Target, a bacterial RelE/ParE family toxin: MERLPKVVHNRISNRILSLENNPRPKGAKKLSARDEYRLRVGNYRILYTVSDSESAVTIIAVGHRREVYR

Starting nanobody, numbered sequentially along its chain: QVQLQESGGGLVQAGGSLRLSCAASEHTRIAGAMGWFRQAPGKEREFVAAITLNSRWRYYADSVKGRFTISRDNAKRTQYLQMSSLKPEDTAVYYCAAIRDTYTTDPDNVELYWGQGTQVTVSS

This is the structural model for those sequences.
């Protein structure tokens, strides 16, 4: 995240923290048969996985849309 | 007026463990979740872990999953980060963070409380 302005850091942080009890919110896109998801925050993306058995989410990557999907 | 107070940092050898604590003052209004971010020298701040205020969901950066465990004691308004199997690359200042509870419902206008940071140094 060296290239992210502080405002973008805060929006991404807020989005992660606001998932609360719903790790699969309306705006999340399931990326594969695996339990991997993408959330959009403006031109940035958060990639994550969900484990229901552990009630845990793993944040895999955060970055600009051009950099995350290459 | 200290709103979030971190403690528990220090120097530890690789493979070791530390437990960080972050307490929110009684008058600090928090919403959603609390969490930890870290910043190593020359790098930007990165997400580490977070827990929802009802402790139902936990969030981890991939780099710490399986090694770090976050928990919360709601009665004490305190969250804990148990760090195990520490590596030199975990060396950083660790910051506690929380969403400031405001009366606004605008998600683009959300503010965070930040702690002052606690240093964690992992030597080889």
């Amino acid at each position: 995240m060296e290239r992210l302005p502080k405002v973008v850091h805060n929006r991404i942080s807020n989005r992660i923290l606001s998932l609360e009890n719903n790790p699969r919110p309306k705006g999340a896109k399931k990326l594969s048969a695996r339990d991997e998801y993408r959330l959009r925050v403006g031109n940035y993306r958060i990639l994550y996985t969900v484990s229901d058995s552990e009630s845990a989410v793993t944040i895999i990557a955060v970055g600009h849309r051009r950099e995350v999907y290459r | 007026q200290v709103q979030l107070q971190e403690s528990g940092g220090g120097l530890v050898q690789a493979g070791g463990s530390l437990r960080l604590s972050c307490a929110a003052s009684e008058h600090t209004r928090i919403a959603g979740a609390m969490g930890w971010f870290r910043q190593a020298p020359g790098k930007e701040r990165e997400f580490v872990a977070a827990i929802t205020l009802n402790s139902r969901w936990r969030y981890y950066a991939d780099s710490v999953k399986g090694r770090f465990t976050i928990s919360r004691d709601n009665a004490k308004r305190t969250q804990y980060l148990q760090m195990s199997s520490l590596k030199p690359e975990d060396t950083a200042v660790y910051y506690c963070a929380a969403i400031r509870d405001t009366y606004t419902t605008d998600p683009d206008n959300v503010e965070l409380y930040w702690g002052q940071g606690t240093q964690v140094t992992v030597s080889s």

The site combines a target helix, from His9 to Asn21, with a strand running from Ser55 to Ile60. The nanobody's Arg58, Tyr60 and Asp62 pair with that strand through backbone hydrogen bonds, with its Trp57 and Tyr59 packed alongside, while CDR3 lies against the helix. All structures and binding effects here are computed predictions, not measurements.

## Positions 33 and 112

What does A33F+L112N do to the starting nanobody? Binding is predicted to weaken. In CDR1, Phe33 packs on target Leu17, which alanine only grazes. In CDR3, however, Asn112 loses leucine's packing on target Ser13, Asn14 and Leu17, a loss that may outweigh the gain.

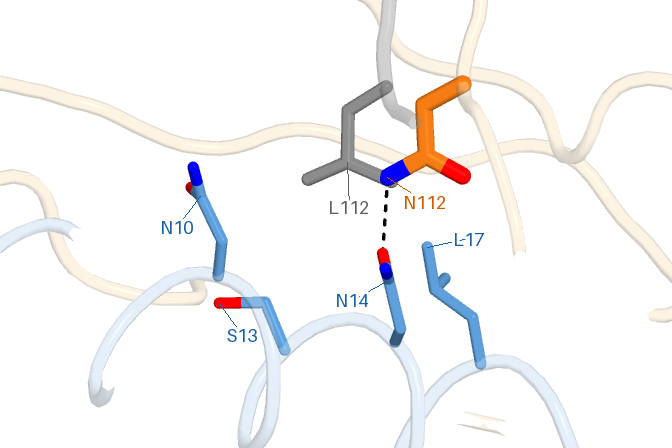
L112N beside target Asn10, Ser13, Asn14 and Leu17, with the old side chain gray, the new one orange and target residues blue. Each close-up shows one of several predicted models, with close polar atoms joined by dashes; the text follows the consensus of the predictions, so the two can differ.

## Two CDR2 side chains

How does T52S+R56K fare? This variant is predicted to bind more weakly. Ser52, a methyl group smaller than threonine, only brushes target Glu20, where threonine packs. Position 56 is marginal as either arginine or lysine. These small differences leave the cause uncertain.

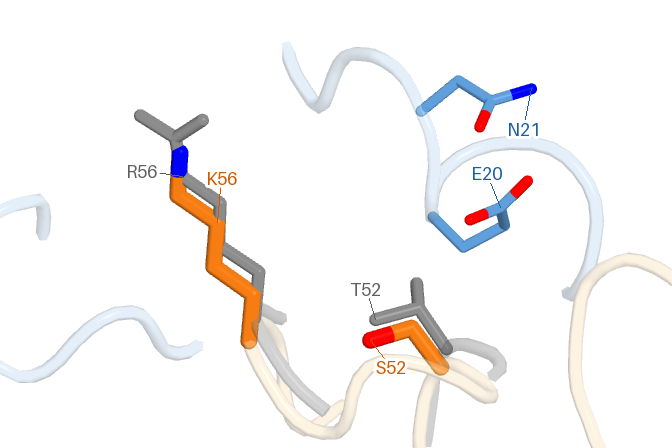
T52S+R56K near target Glu20 and Asn21.

## Proline and aspartate

What follows from Y59P+L112D? Predicted binding is far weaker, and no reliable complex emerges. In CDR2, Tyr59 packs on target Leu19 and Val57 and hydrogen-bonds to the Glu20 backbone. Proline lacks that reach, while Asp112 puts a charge where leucine meets target Leu17. Either could be responsible.

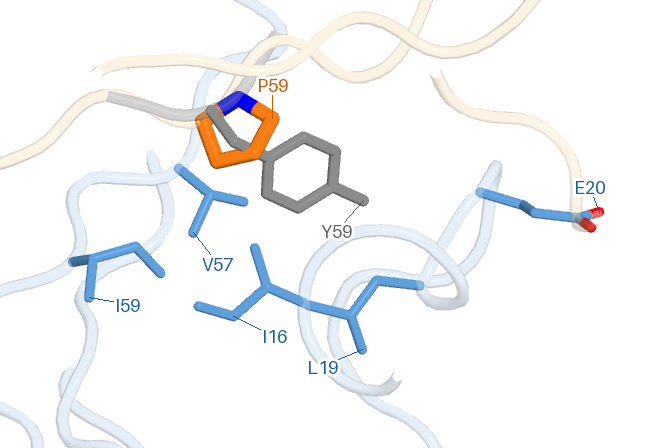
Y59P overlaid on the earlier pose, near target Leu19, Glu20 and Val57.

## Positions 32 and 110

And G32D+V110D? The nanobody is predicted to bind much more weakly, with no dependable pose. Gly32 in CDR1 lies near target Glu20, which might repel an aspartate. Val110 in CDR3 packs on target Asn14 and bonds to it through its backbone, so a charge could disturb that fit too.

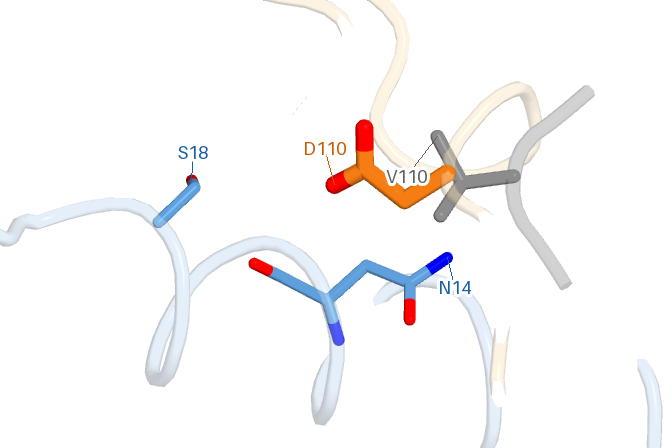
V110D overlaid on the earlier pose, near target Asn14 and Ser18.

## A ring in CDR1

What about A33P alone? It is predicted to bind more tightly and becomes the working design. Where alanine grazes target Leu17, proline packs on both Leu17 and Glu20. Its compact ring seems to fill space beside the helix, though the binder's Val110 stops packing on target Asn14.

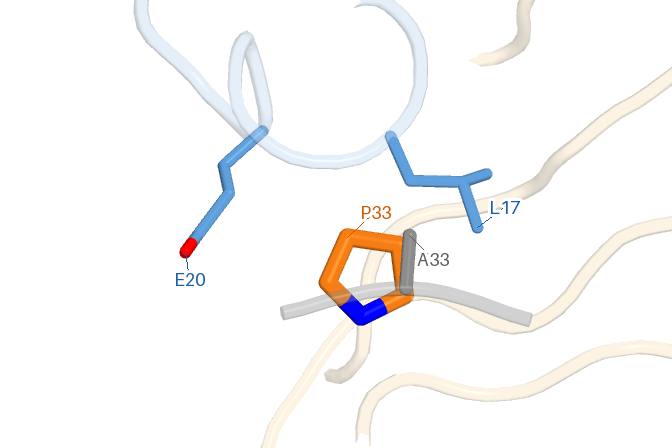
A33P beside target Leu17 and Glu20.

## Positions 33 and 57

Where does P33K+W57L lead? To far weaker predicted binding and no credible pose. Trp57 in CDR2 spreads over target Asn21, Pro23, Val50, Ser55, Ala56 and Val57, more than leucine is likely to cover. Long, charged Lys33 may also fit poorly where proline meets the helix.

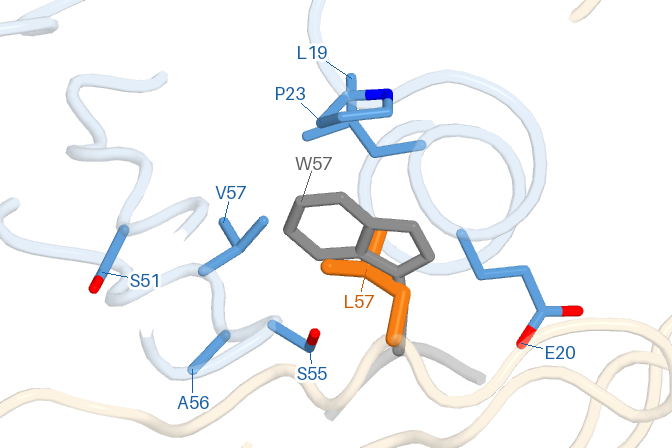
W57L near target Pro23, Ser55, Ala56 and Val57.

## Edits in CDR2 and CDR3

How does Y59N+I99V+P107T compare? It is predicted to bind far more weakly. Asn59 hydrogen-bonds to target Glu20 and the Ile16 backbone but loses tyrosine's packing on Leu19. Val99 keeps isoleucine's contact with target Leu17, and Thr107 packs on Ser18, which proline only skims. The missing aromatic ring is a plausible cause, though not isolated.

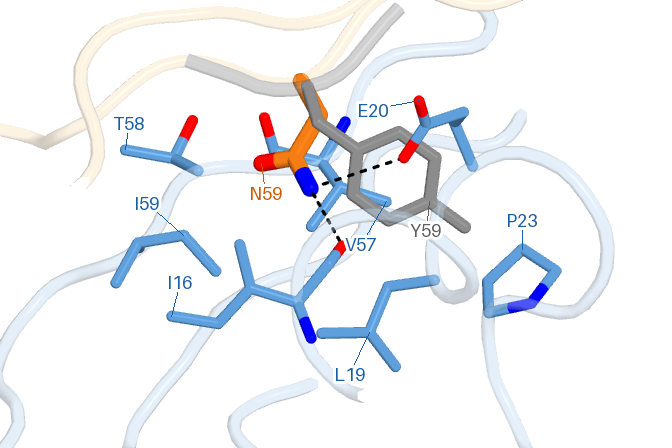
Y59N among target Ile16, Leu19, Glu20, Val57 and Ile59.

## Trading a hydroxyl

What happens with P33S+T52I? The prediction is weaker binding. Ser33 bonds to the target's Leu17 backbone but gives up proline's packing on Glu20. Ile52 loses threonine's packing on target Glu20 and Asn21 and its hydrogen bond to Asn21. New contacts from the binder's Arg56, including a salt bridge to target Asp52, apparently fail to compensate.

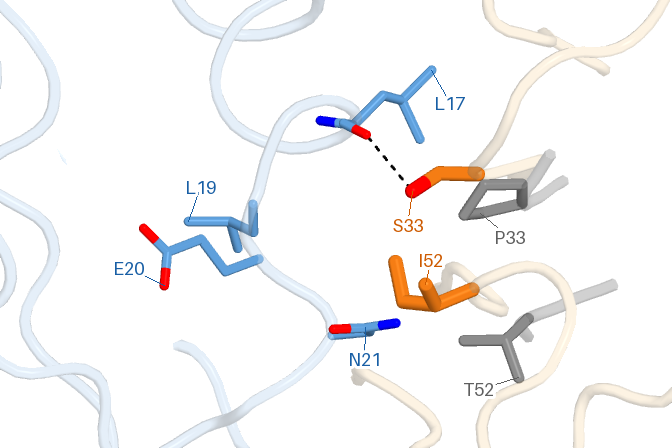
P33S+T52I near target Leu17, Leu19, Glu20 and Asn21.

## Facing the helix

What does P33A+M34S+I99R bring? Tighter binding is predicted, and this becomes the working design. Isoleucine at 99 packs only on target Leu17; arginine also reaches Ser18 and hydrogen-bonds to Asn14. A long chain with a polar tip plausibly suits this mixed surface. Ala33 trades packing on target Glu20 for a backbone bond to Leu17, and Ser34 grazes Leu17, unlike methionine. The three share the credit.

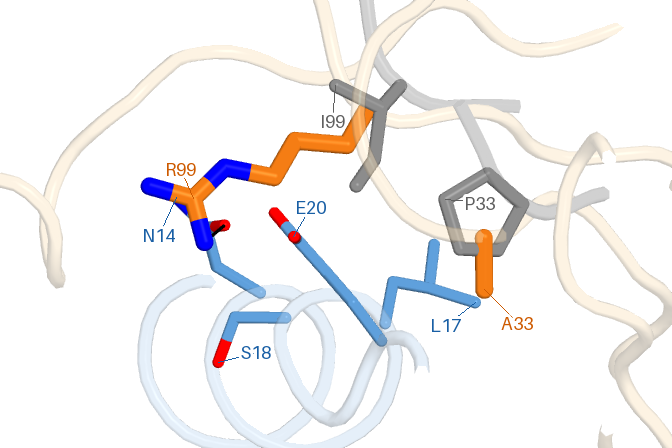
I99R+P33A against target Asn14, Leu17, Ser18 and Glu20.

## Positions 56 and 99

What is the effect of R56P+R99I? Predicted binding falls sharply. Pro56 packs on target Ser55, but Ile99 loses arginine's contacts with target Asn14 and Ser18. The binder's Ala33, Phe37 and Thr52 also lose helix contacts. This fits a useful role for Arg99, although proline may separately strain CDR2.

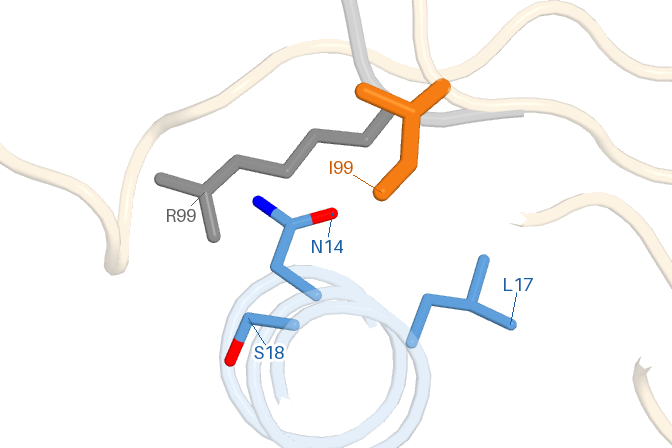
R99I beside target Asn14, Leu17 and Ser18.

## An aromatic at 56

Does R56Y alone matter? It is predicted to bind about as tightly, and the working design stays. Tyrosine packs on target Ser55, which arginine only brushes. Elsewhere, the binder's Arg99 gains a salt bridge to target Glu20 and its Ala33 loses the bond to Leu17. Added contact at this edge seems to count for little.

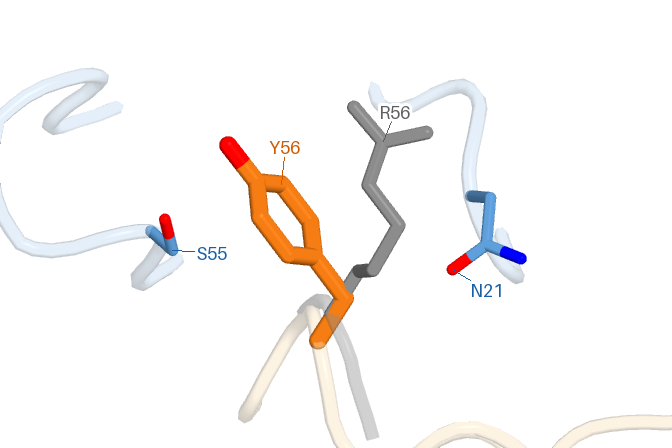
R56Y near target Asn21 and Ser55.

## Across the three loops

What comes of G32R+R58G+V110N? Much weaker binding is predicted. Arg32 scarcely reaches the target, Gly58 keeps the backbone bonds to target Ser55 and Val57, and Asn110 keeps the one to Asn14. These contacts explain little. Glycine may loosen the paired strand, and the binder's Ala33, Phe37 and Thr52 lose helix contacts.

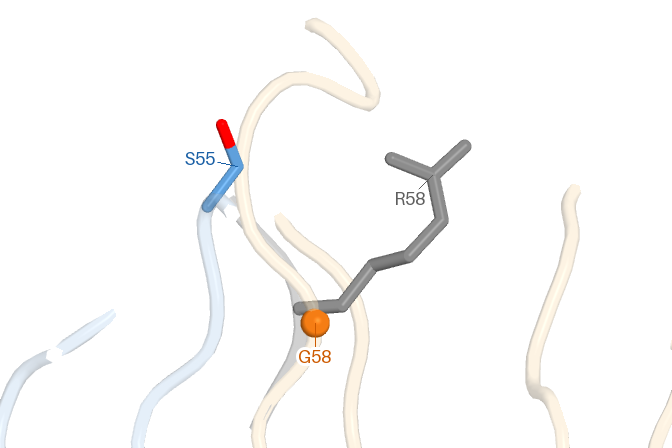
R58G beside target Ser55.

## Positions 59 and 109

How about Y59P+N109F? The variant is predicted to bind far more weakly and finds no convincing pose. Asn109 in CDR3 hardly meets target Asn14, whereas Tyr59 packs on target Leu19 and Val57 and bonds to the Leu19 and Glu20 backbone. Proline, which also suits strands poorly, is the likelier cause.

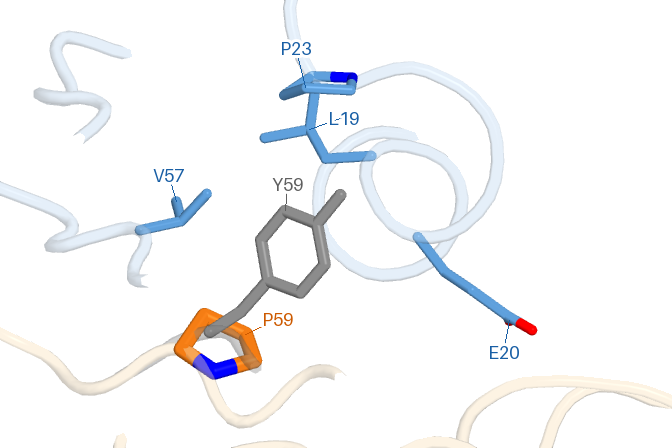
Y59P near target Leu19, Glu20, Pro23 and Val57.

## Valine and lysine

What does T52V+Y59K change? Predicted binding weakens greatly. Val52 keeps threonine's packing but has no hydroxyl to bond with target Asn21. Lys59 lies against target Glu20 and Val57, losing tyrosine's backbone bonds and its packing on Leu19. A flexible chain seems a poor substitute for the ring.

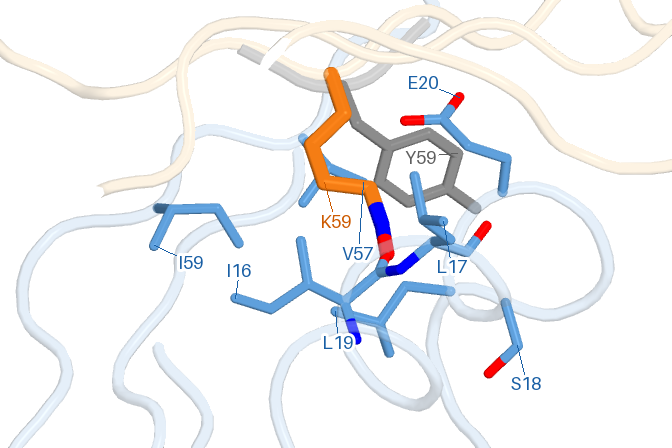
Y59K among target Ile16, Leu19, Glu20 and Val57.

## A pair of charges

And Y59R+N109E? This too is predicted to bind much more weakly. Arg59 packs on target Leu19, Glu20 and Val57, but bonds to the backbone at Ile16 and Leu17 instead. Glu109 loses asparagine's faint contact. The binder's Ala33 lets go of target Leu17, suggesting a disturbed fit along the helix.

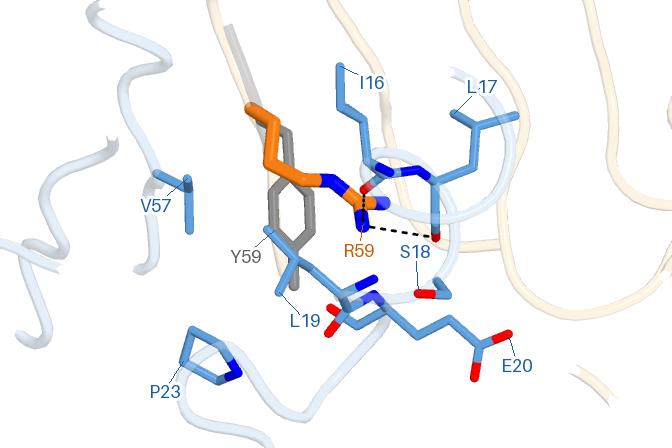
Y59R near target Ile16, Leu17, Leu19, Glu20 and Val57.

## Positions 59 and 99

Where does Y59E+R99Y leave the complex? Predicted binding is far weaker, with no trustworthy pose. Glu59 would put a negative charge by target Glu20 and hydrophobic Leu19 and Val57. Rigid Tyr99 may be unable to follow arginine's path across target Asn14, Leu17 and Ser18.

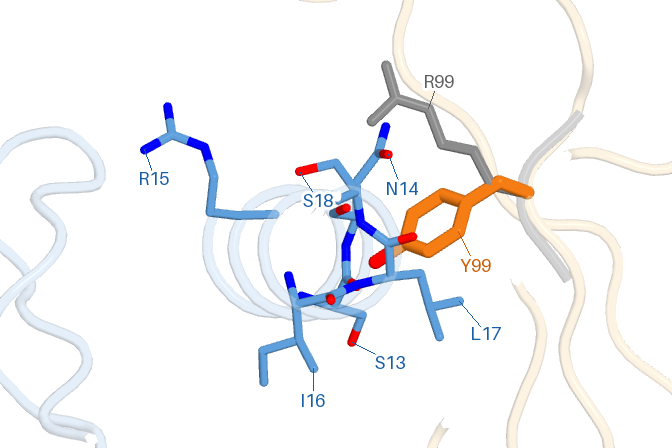
R99Y overlaid on the earlier pose, near target Asn14, Leu17 and Ser18.

## Two serines

What do we get from T52S+D108S? The nanobody is predicted to bind more tightly, giving a new working design. Ser52 loses threonine's packing and its bond to target Asn21, and Ser108 in CDR3 loses aspartate's salt bridge to target Arg15. Those losses cannot explain the gain, but the binder's Ala33 now packs on and bonds to target Glu20, so the loops may settle differently. Since T52S earlier accompanies weaker predicted binding, its partner edit or background probably matters.

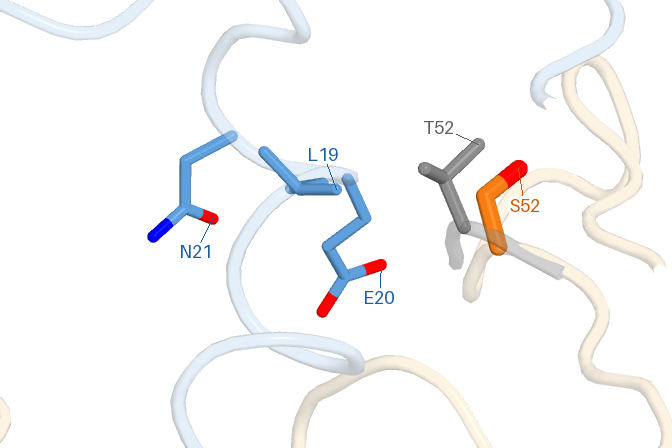
T52S near target Leu19, Glu20 and Asn21.

## Along the strand

How does R56K+R58T fare? Binding is predicted to tighten, and the working design takes both edits. Lys56 brushes target Ser55 as arginine does, and Thr58 keeps the backbone bonds to target Ser55 and Val57. No new contact accounts for the result. Threonine favors strand geometry and may steady the pairing, but neither edit is tested alone.

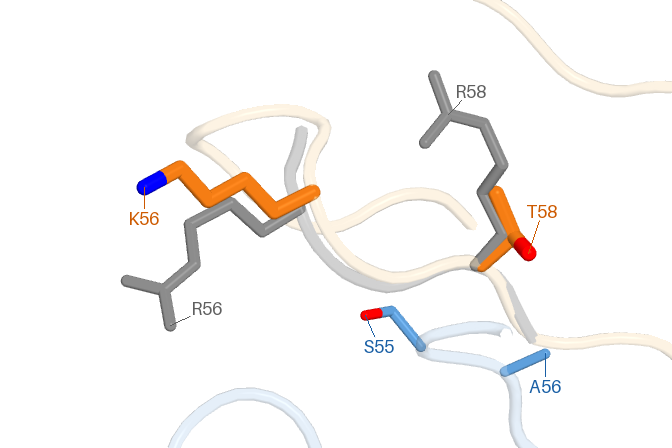
R58T+R56K beside target Ser55 and Ala56.

## What this target wants

The best design overall carries M34S+T52S+R56K+R58T+I99R+D108S: QVQLQESGGGLVQAGGSLRLSCAASEHTRIAGASGWFRQAPGKEREFVAAISLNSKWTYYADSVKGRFTISRDNAKRTQYLQMSSLKPEDTAVYYCAARRDTYTTDPSNVELYWGQGTQVTVSS

It is predicted to bind far more tightly than the starting nanobody, with a confidently modelled interface.

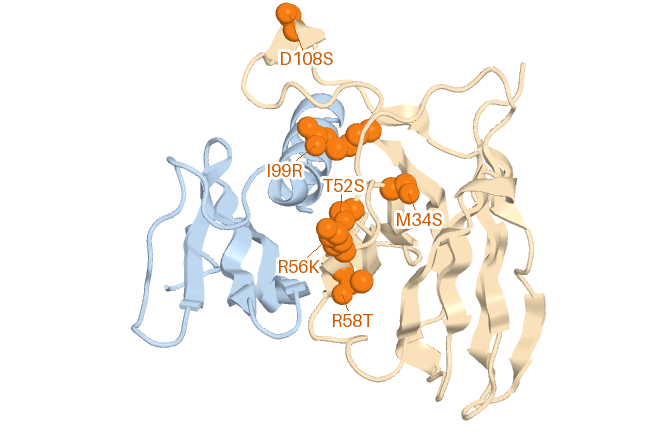
The whole final complex, with the target pale blue, the binder pale orange and side chains that differ from the start as orange spheres.

The predictions favor a binder that pairs with the target strand through the backbone of positions 58, 60 and 62, with strand-friendly threonine at 58. They favor large aromatics alongside: Trp57 over target Pro23, Val50 and Val57, and Tyr59 against target Leu19, Glu20 and Val57. Every variant replacing either is predicted to bind far more weakly, though always with other edits present.

Along the helix, they favor compact alanine or proline at 33, hydrophobic Val110 and Leu112, and the framework's Phe37 and Phe47. Arginine suits 99, where in the final model it packs on target Leu17 and Ser18, forms a salt bridge with Glu20 and hydrogen-bonds to Asn21. Position 52 seems to prefer a small hydroxyl side chain, 56 accepts arginine, lysine or tyrosine, and 108 can do without its salt bridge.

On this evidence, the edits to avoid are proline or glycine in the pairing stretch of CDR2, charged or small polar replacements for Tyr59, polar groups at 110 and 112, and charges at 32 and 33.